# Nanobody mutations against an HMA domain

The target is an HMA (heavy-metal-associated) domain-containing protein from a Nitrospirota bacterium.

Target sequence: MAEIIIQIEGMECGHCAKEVSEALSGINGARKIRISLEKAFARIVFDESVTGADQMIGALDAIGFKAVLSDS

Starting nanobody: QVQLQESGGGLVQAGDSLRLSCTTSGSTFGLFDMGWFRQAPGEEREFGASINIGGNTDYADSVKGRFTISRDNAKNTVYLQMNSLKAEDTAVYYCAALSVLSDDEGFEYDYWGQGTQVTVSS

The two are predicted to dock like this:
């Protein structure tokens, strides 16, 4: 299991957070997700043998949200 | 405020099946990861199973193959189907919810039910 934080541009409302959470939670291997709307990031626990940051950033890009991996 | 209510516990024989339900009140159930935990007398509460908002599941080794967690978002309900019950499964079973929308840095469950007793006699 691994944990990452991604910063998400344009996530400014509850509907946006819901779309982001659904997209990330639908990724095979994604286990637990916390979304901070105020700070515009997601914390994700996932199975690194199944998925990774690239898949998560790609899933958000596909629904219109730009995202970058955060160091902390 | 989120409230969780478990139901479906009872006294059964070893080898029997039992289905637990947990209904949430007044909230956006689709934004909660759900879990089942259990606590036997004199022991610490232990993880049983979890299901996230995308339907991904996880199980403790002690229950894999015998227990199945599922959710029905239209009914705001999470289920635990327990098959091939053993005396070792005797415990109070707790429903728990983890809010996806949270500034918390950890992944401890945010809300807990009061528990339902499951007793498996041999």
């Amino acid at each position: 299991m691994a944990e990452i934080i991604i910063q998400i541009e344009g996530m400014e409302c509850g509907h946006c957070a819901k779309e982001v959470s659904e997209a990330l939670s639908g990724i095979n291997g994604a286990r637990k997700i916390r979304i901070s709307l105020e700070k515009a990031f997601a914390r994700i626990v996932f199975d690194e043998s199944v998925t990774g940051a690239d898949q998560m950033i790609g899933a958000l890009d596909a629904i219109g949200f730009k995202a970058v991996l955060s160091d902390s | 405020q989120v409230q969780l209510q478990e139901s479906g516990g009872g006294l059964v024989q070893a080898g029997d099946s039992l289905r637990l339900s947990c209904t949430t009140s007044g909230s956006t159930f689709g934004l909660f990861d759900m879990g089942w935990f259990r606590q036997a007398p004199g022991e610490e509460r232990e993880f049983g199973a979890s299901i996230n908002i995308g339907g991904n599941t996880d199980y403790a080794d002690s229950v894999k193959g015998r227990f199945t967690i599922s959710r029905d978002n239209a009914k705001n309900t999470v289920y635990l189907q327990m098959n091939s019950l053993k005396a070792e499964d005797t415990a109070v079973y707790y429903c728990a919810a983890l809010s996806v929308l949270s500034d918390d840095e950890g992944f401890e469950y945010d809300y807990w039910g009061q528990g339902t007793q499951v007793t498996v006699s041999s």

The site spans a helix bearing target Lys18, Ser21 and Ser25, a strand from Lys32 to Ser36, and a neighbouring strand bearing Arg43 and Val45. The nanobody's CDR1 and CDR2 loops meet the helix, while CDR3 lies along the strands. Numbering is sequential along each chain, not by an antibody scheme.

All structures and binding outcomes here are predictions, with no measurements behind them. Each round mutates the template, the best nanobody so far.

## Round 1: glycine 54 to tyrosine

Problem: Gly54 in CDR2 only grazes target Ser25 and Gly26. Is tyrosine here predicted to be deleterious to binding?

Solution: No, it is predicted to be advantageous, and the variant becomes the template. Tyr54 packs against both residues, and binder Phe107 gains a backbone hydrogen bond to target Lys32. Covering the helix apparently outweighs the hydrogen bonds that binder Asn52 and Asn56 lose to the target backbone just beyond it.

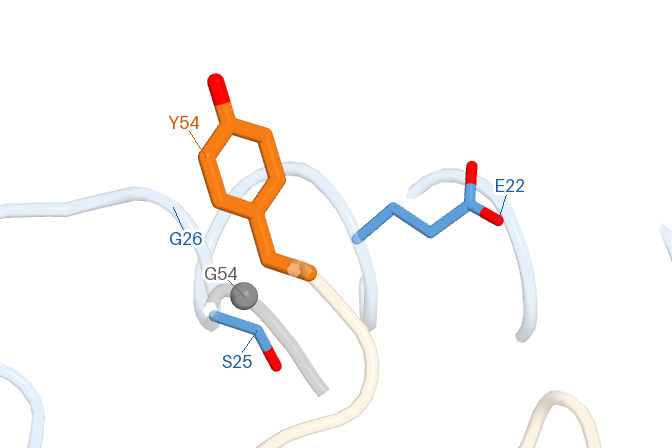
Glycine 54 (gray) to tyrosine (orange), with target Glu22, Ser25 and Gly26 (blue). In every panel, a dashed line is a polar contact in that particular model; only those that persist from model to model count as bonds in the text.

## Round 2: phenylalanine 107 to proline

Problem: Phe107 in CDR3 rests on target Lys32, Ile33, Arg34, Arg43 and Val45, and its backbone hydrogen-bonds to Lys32. Determine whether the proline variant retains, exceeds or falls short of the template's predicted binding.

Solution: It falls far short, with no reliably modelled complex. Proline removes the aromatic ring and constrains the backbone, and either could unseat the loop.

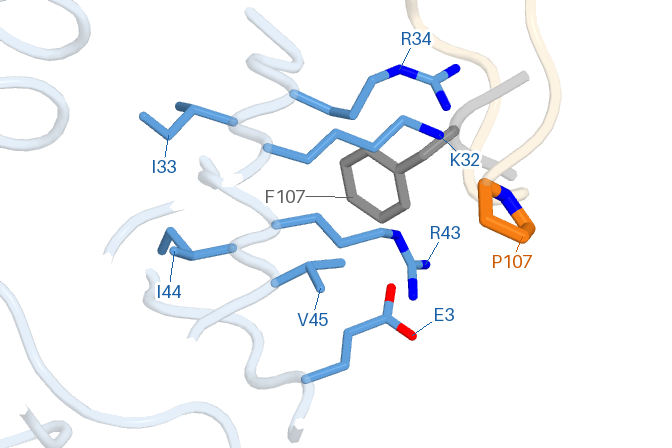
Phenylalanine 107 to proline, with target Lys32, Arg34, Arg43 and Val45.

## Round 3: glutamate 105 to valine

Problem: Glu105 in CDR3 lies against target Arg43. How does the valine variant stack up against the template on predicted binding?

Solution: Roughly level, so the template stays. Val105 also touches Arg43, suggesting that this contact needs no negative charge.

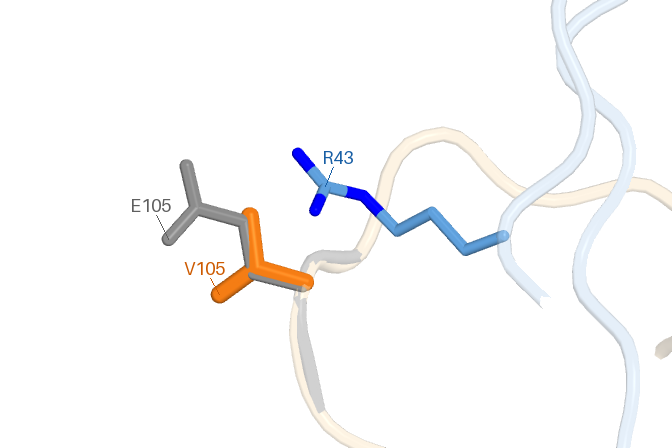
Glutamate 105 to valine, beside target Arg43.

## Round 4: glutamate 105 to threonine

Problem: Is replacing the same glutamate, against target Arg43, with threonine likely to strengthen modelled binding?

Solution: No, it is probably neutral and is not kept. Thr105 preserves the packing, so acidic, nonpolar and small polar side chains seem to serve alike.

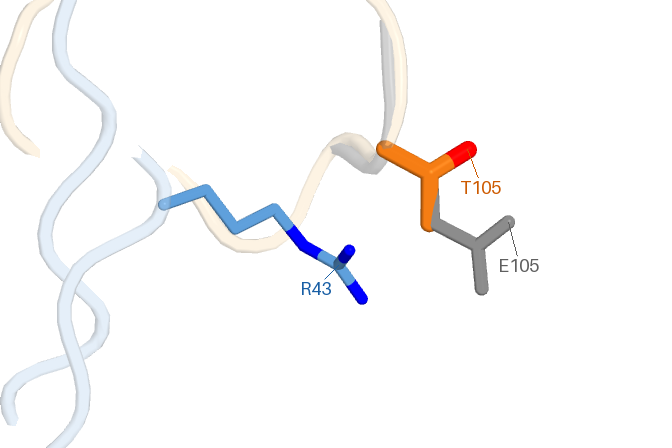
Glutamate 105 to threonine, beside target Arg43.

## Round 5: glycine 106 to phenylalanine

Problem: Gly106 in CDR3 hydrogen-bonds to target Arg34 through its backbone. Is phenylalanine expected to increase affinity?

Solution: No real change is expected, and the template stands. The backbone bond survives, and binder Leu98 now touches target Lys32. The added ring finds nothing on the target to cover, which probably explains the indifference.

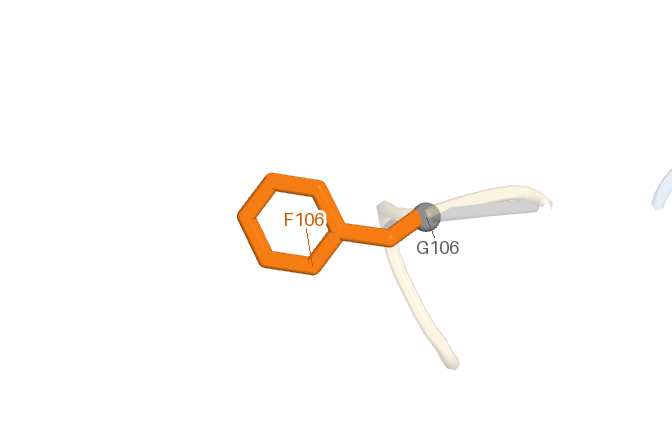
Glycine 106 to phenylalanine, with no target residue near enough to draw.

## Round 6: phenylalanine 107 to valine

Problem: Phe107 spans both target strands, from Lys32 and Arg34 across to Arg43 and Val45. Is valine predicted to be deleterious to binding?

Solution: Yes, severely so. Val107 keeps the backbone bond but packs only against target Lys32 and Val45. Binder Val100 and Glu105 also lose packing, while Leu101 reaches target Ala17. Lost coverage probably contributes, and valine's branching next to the backbone may suit the loop poorly.

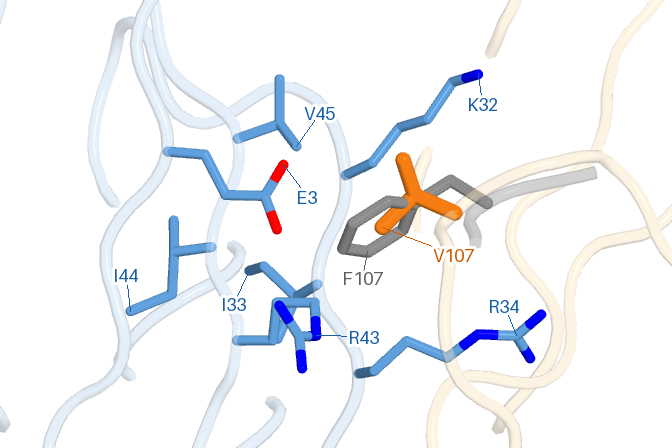
Phenylalanine 107 to valine, with target Lys32, Arg34, Arg43 and Val45.

## Round 7: leucine 98 to phenylalanine

Problem: Leu98 in CDR3 leans on target Arg34. Determine whether the phenylalanine variant retains, exceeds or falls short of the template's predicted binding.

Solution: It exceeds it and becomes the template. Phe98 covers target Lys32, Ile33 and Arg34; a flat ring plausibly suits the long carbon stems of lysine and arginine. The loop also resettles, with the backbones of binder Asp104 and Glu105 bonding to target Arg43. Binder Phe107 reaches target Glu3 but loses its hydrogen bond, and Val100 and Glu105 give up some packing.

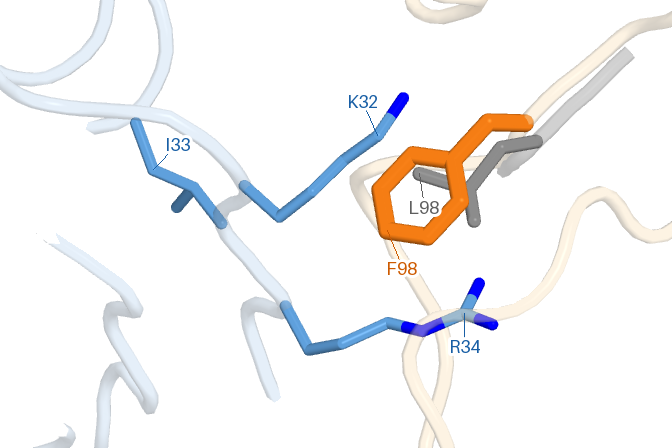
Leucine 98 to phenylalanine, with target Lys32, Ile33 and Arg34.

## Round 8: leucine 101 to phenylalanine

Problem: Leu101 in CDR3 sits against target Ile35. How does the phenylalanine variant compare with the template on predicted binding?

Solution: Far behind it. Phe101 adds contacts with target Ala17, Lys18 and Ser21, but CDR2 shifts: Asn52 loses its bond to target Ser25, Ile53 leaves target Ser21 and Glu22, and Tyr54 engages them instead. The ring seems to wedge against the helix at CDR2's expense.

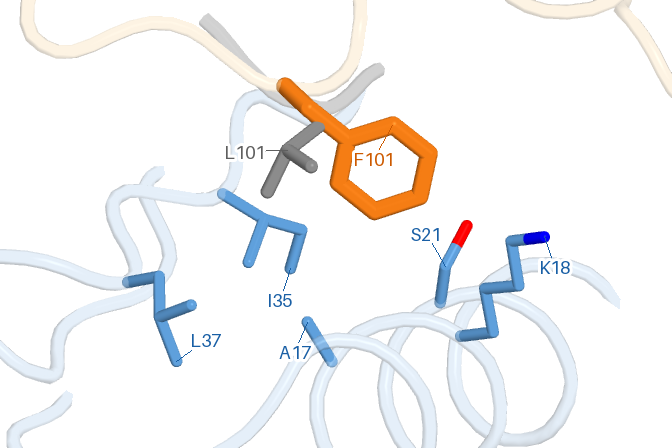
Leucine 101 to phenylalanine, with target Ala17, Lys18, Ser21 and Ile35.

## Round 9: asparagine 52 to aspartate

Problem: Asn52 in CDR2 hydrogen-bonds to the backbone of target Ser25. Is aspartate likely to strengthen modelled binding?

Solution: No, it probably weakens it greatly. Asp52 holds no lasting contact, and binder Ile53 lets go of the helix as Tyr54 moves onto target Ser21 and Glu22. Asparagine can donate a hydrogen bond to a backbone carbonyl whereas charged aspartate cannot, which may cost CDR2 its anchor.

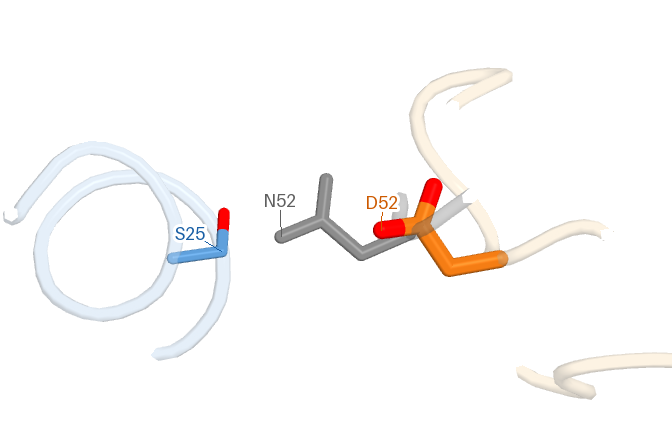
Asparagine 52 to aspartate, beside target Ser25.

## Round 10: aspartate 33 to glutamate

Problem: Binder Asp33 in CDR1 just brushes target Lys32. Is glutamate expected to increase affinity?

Solution: No, a decrease is expected. The longer Glu33 packs against Lys32 and forms a salt bridge with it, but binder Tyr109 loses its hydrogen bond to that lysine. The new ion pair apparently does not repay disturbing the existing arrangement.

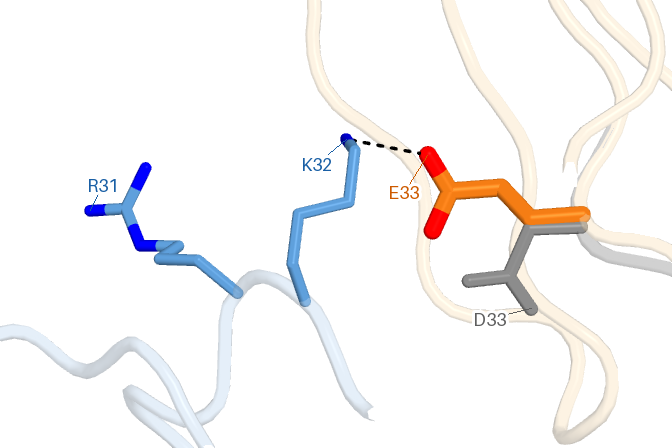
Aspartate 33 to glutamate, with target Arg31 and Lys32.

## Round 11: tyrosine 54 to glycine

Problem: Tyr54 covers target Ser25 and Gly26. With Phe98 now present, is returning to glycine predicted to be deleterious to binding?

Solution: Yes, deleterious. Gly54 scarcely reaches either residue, although binder Val100 regains its packing on target Ile35. The ring's coverage of the helix appears to matter in both backgrounds.

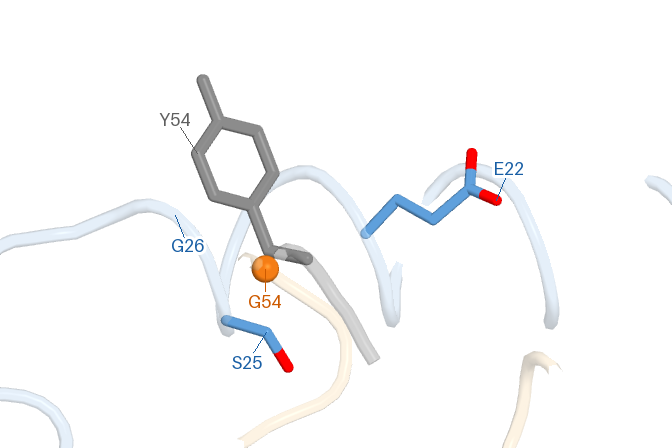
Tyrosine 54 to glycine, with target Glu22, Ser25 and Gly26.

## Round 12: phenylalanine 98 to proline

Problem: Phe98 lies over target Lys32, Ile33 and Arg34. Determine whether the proline variant retains, exceeds or falls short of the template's predicted binding.

Solution: It falls short by a wide margin, and no dependable binding arrangement emerges. Proline probably cannot cover the strand, and may also distort the start of CDR3.

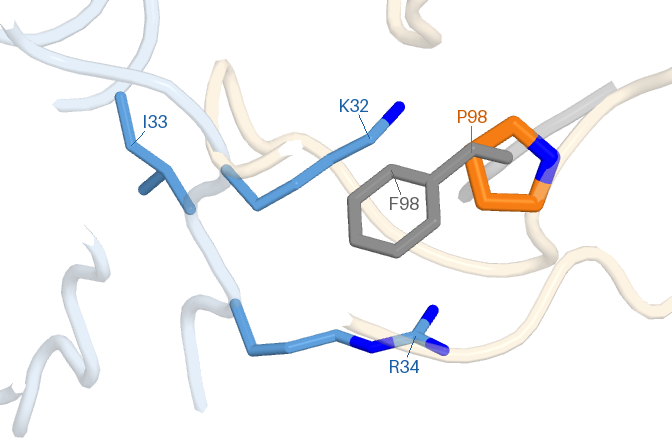
Phenylalanine 98 to proline, overlaid on the template's pose, with target Lys32, Ile33 and Arg34.

## Round 13: aspartate 33 to threonine

Problem: Binder Asp33 makes only glancing contact with target Lys32. How does the threonine variant stack up against the template on predicted binding?

Solution: Behind it. Thr33 has no persistent target contact, and binder Tyr109 again loses its bond to Lys32, though Val100 and Phe107 each recover an earlier contact. Since glutamate costs the same bond, aspartate's length and charge together may help position the lysine for Tyr109.

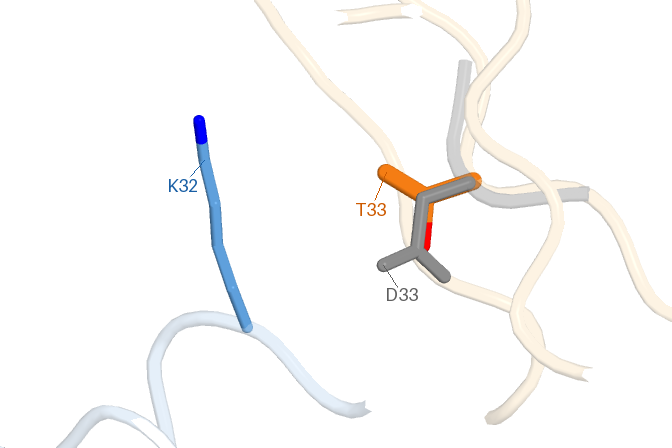
Aspartate 33 to threonine, near target Lys32.

## Round 14: aspartate 103 to isoleucine

Problem: Asp103 in CDR3 hydrogen-bonds to target Ser36 and sits near the similarly charged Glu38. Is isoleucine likely to strengthen modelled binding?

Solution: No, it probably weakens it. Ile103 removes the like-charge pairing but hardly meets Ser36. The hydrogen bond seems worth more than relief from repulsion.

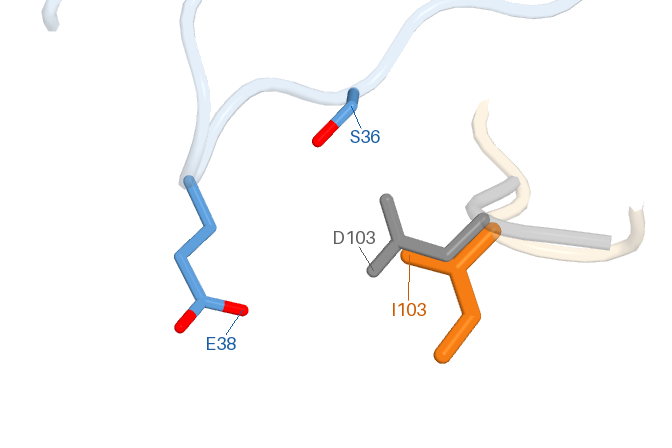
Aspartate 103 to isoleucine, with target Ser36 and Glu38.

## Round 15: leucine 101 to tyrosine

Problem: Leu101 contacts target Ile35. Is tyrosine here expected to increase affinity?

Solution: No, a large decrease is expected. Tyr101 reaches target Ala17 and Ser21 as well as Ile35, and binder Tyr54, Asp104 and Phe107 gain packing. Yet binder Asn52 and Ile53 lose the same helix contacts as in round 8, suggesting that either ring is too bulky here.

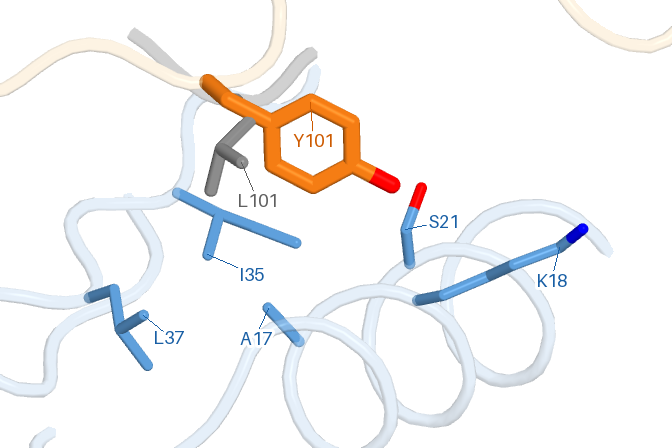
Leucine 101 to tyrosine, with target Ala17, Lys18, Ser21 and Ile35.

## Round 16: leucine 31 to glycine

Problem: Leu31 in CDR1 rests against target Lys18. Is glycine predicted to be deleterious to binding?

Solution: No, it is predicted to be neutral, and the template is unchanged. Gly31 makes no stable contact, so the leucine's packing probably contributes little.

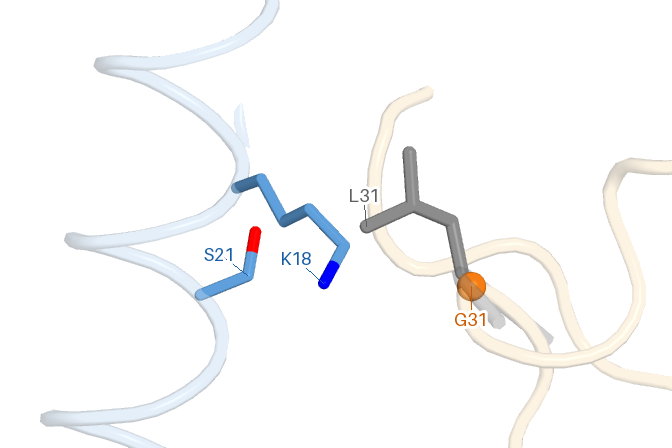
Leucine 31 to glycine, with target Lys18 and Ser21.

## Round 17: phenylalanine 98 to aspartate

Problem: Phe98 packs along target Lys32, Ile33 and Arg34. Determine whether the aspartate variant retains, exceeds or falls short of the template's predicted binding.

Solution: It falls far short, and the complex cannot be modelled with confidence. Despite the positive charges nearby, this position seems to need nonpolar surface, which a short acid cannot supply.

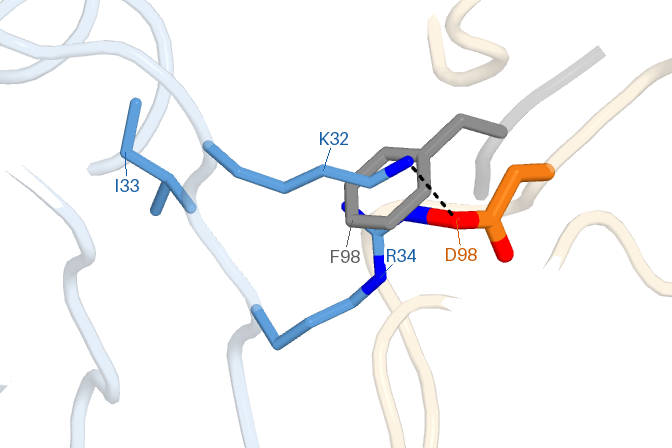
Phenylalanine 98 to aspartate, with target Lys32, Ile33 and Arg34.

## Round 18: phenylalanine 107 to glycine

Problem: Phe107 touches target Glu3, Lys32, Ile33, Arg34, Arg43 and Val45. How does the glycine variant compare with the template on predicted binding?

Solution: Behind it. Gly107 makes only a backbone hydrogen bond to Lys32, and binder Phe98 slips off target Ile33. Binder Asp104 and Glu105 lose their backbone bonds to Arg43, though Glu105 now packs against it and forms a salt bridge. The missing ring probably explains the decline. Valine and proline cost more on the earlier template, so size is not everything; glycine's flexibility may let the loop adapt.

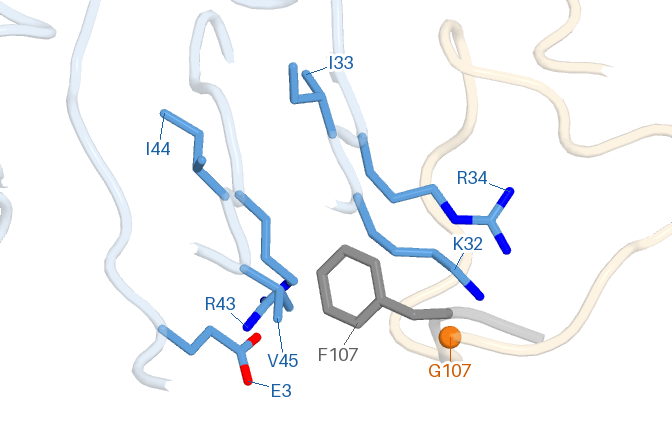
Phenylalanine 107 to glycine, with target Glu3, Lys32, Arg34, Arg43 and Val45.

## Round 19: phenylalanine 98 to glutamate

Problem: Is exchanging Phe98, over target Lys32, Ile33 and Arg34, for glutamate likely to strengthen modelled binding?

Solution: No, it probably weakens it sharply, leaving no trustworthy model of the complex. The longer acid fares like aspartate, again suggesting that charge cannot replace hydrophobic packing here.

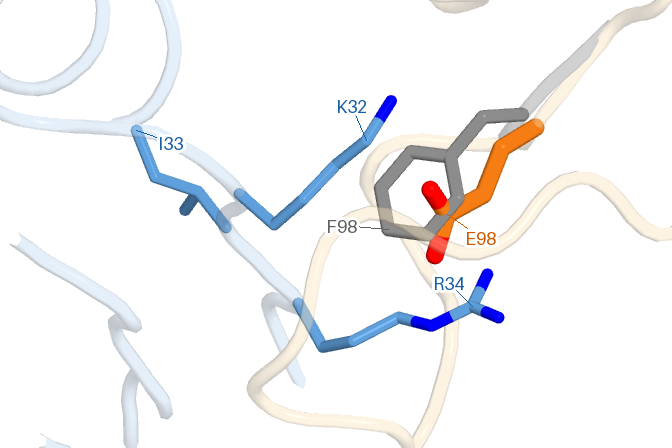
Phenylalanine 98 to glutamate, overlaid on the template's pose, with target Lys32, Ile33 and Arg34.

## The final design

The best design is the template from round 7, carrying glycine 54 to tyrosine and leucine 98 to phenylalanine. It is predicted to bind better than the starting nanobody, with a confidently modelled interface.

Final sequence: QVQLQESGGGLVQAGDSLRLSCTTSGSTFGLFDMGWFRQAPGEEREFGASINIYGNTDYADSVKGRFTISRDNAKNTVYLQMNSLKAEDTAVYYCAAFSVLSDDEGFEYDYWGQGTQVTVSS

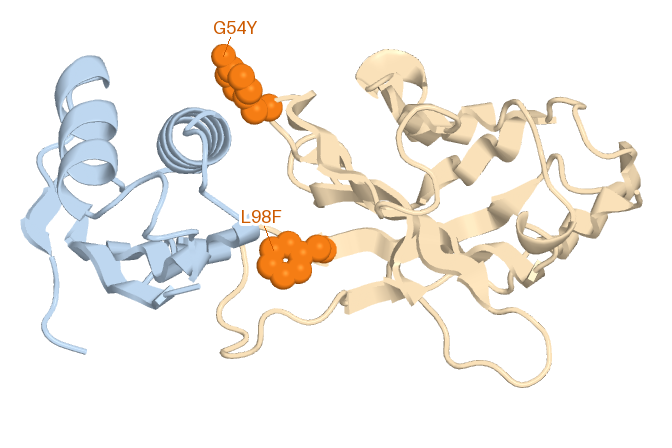
The final complex, with the target pale blue, the binder pale orange and the side chains that differ from the start as orange spheres.

## What this target wants

The predictions favor aromatic rings at binder positions 98 and 107, lying over the target strand from Lys32 to Arg34. Around them, the CDR3 backbone hydrogen-bonds to target Arg34, Ile35 and Arg43, and binder Asp110, never mutated, forms a salt bridge with Arg34. On the helix, they favor tyrosine at binder position 54 over target Ser25 and Gly26, with Asn52 as a hydrogen-bonding anchor and Ile53 packed alongside.

They also favor keeping binder Leu101 against target Ile35, Asp103 bonded to target Ser36, and Asp33 near target Lys32. Binder positions 31, 105 and 106 tolerate the substitutions tried, without predicted gain.

The changes to avoid are acids or proline at 98, smaller residues at 107, aromatic rings at 101 and aspartate at 52. In these models, a new contact or salt bridge can leave the design worse off when neighbouring residues lose their own hold.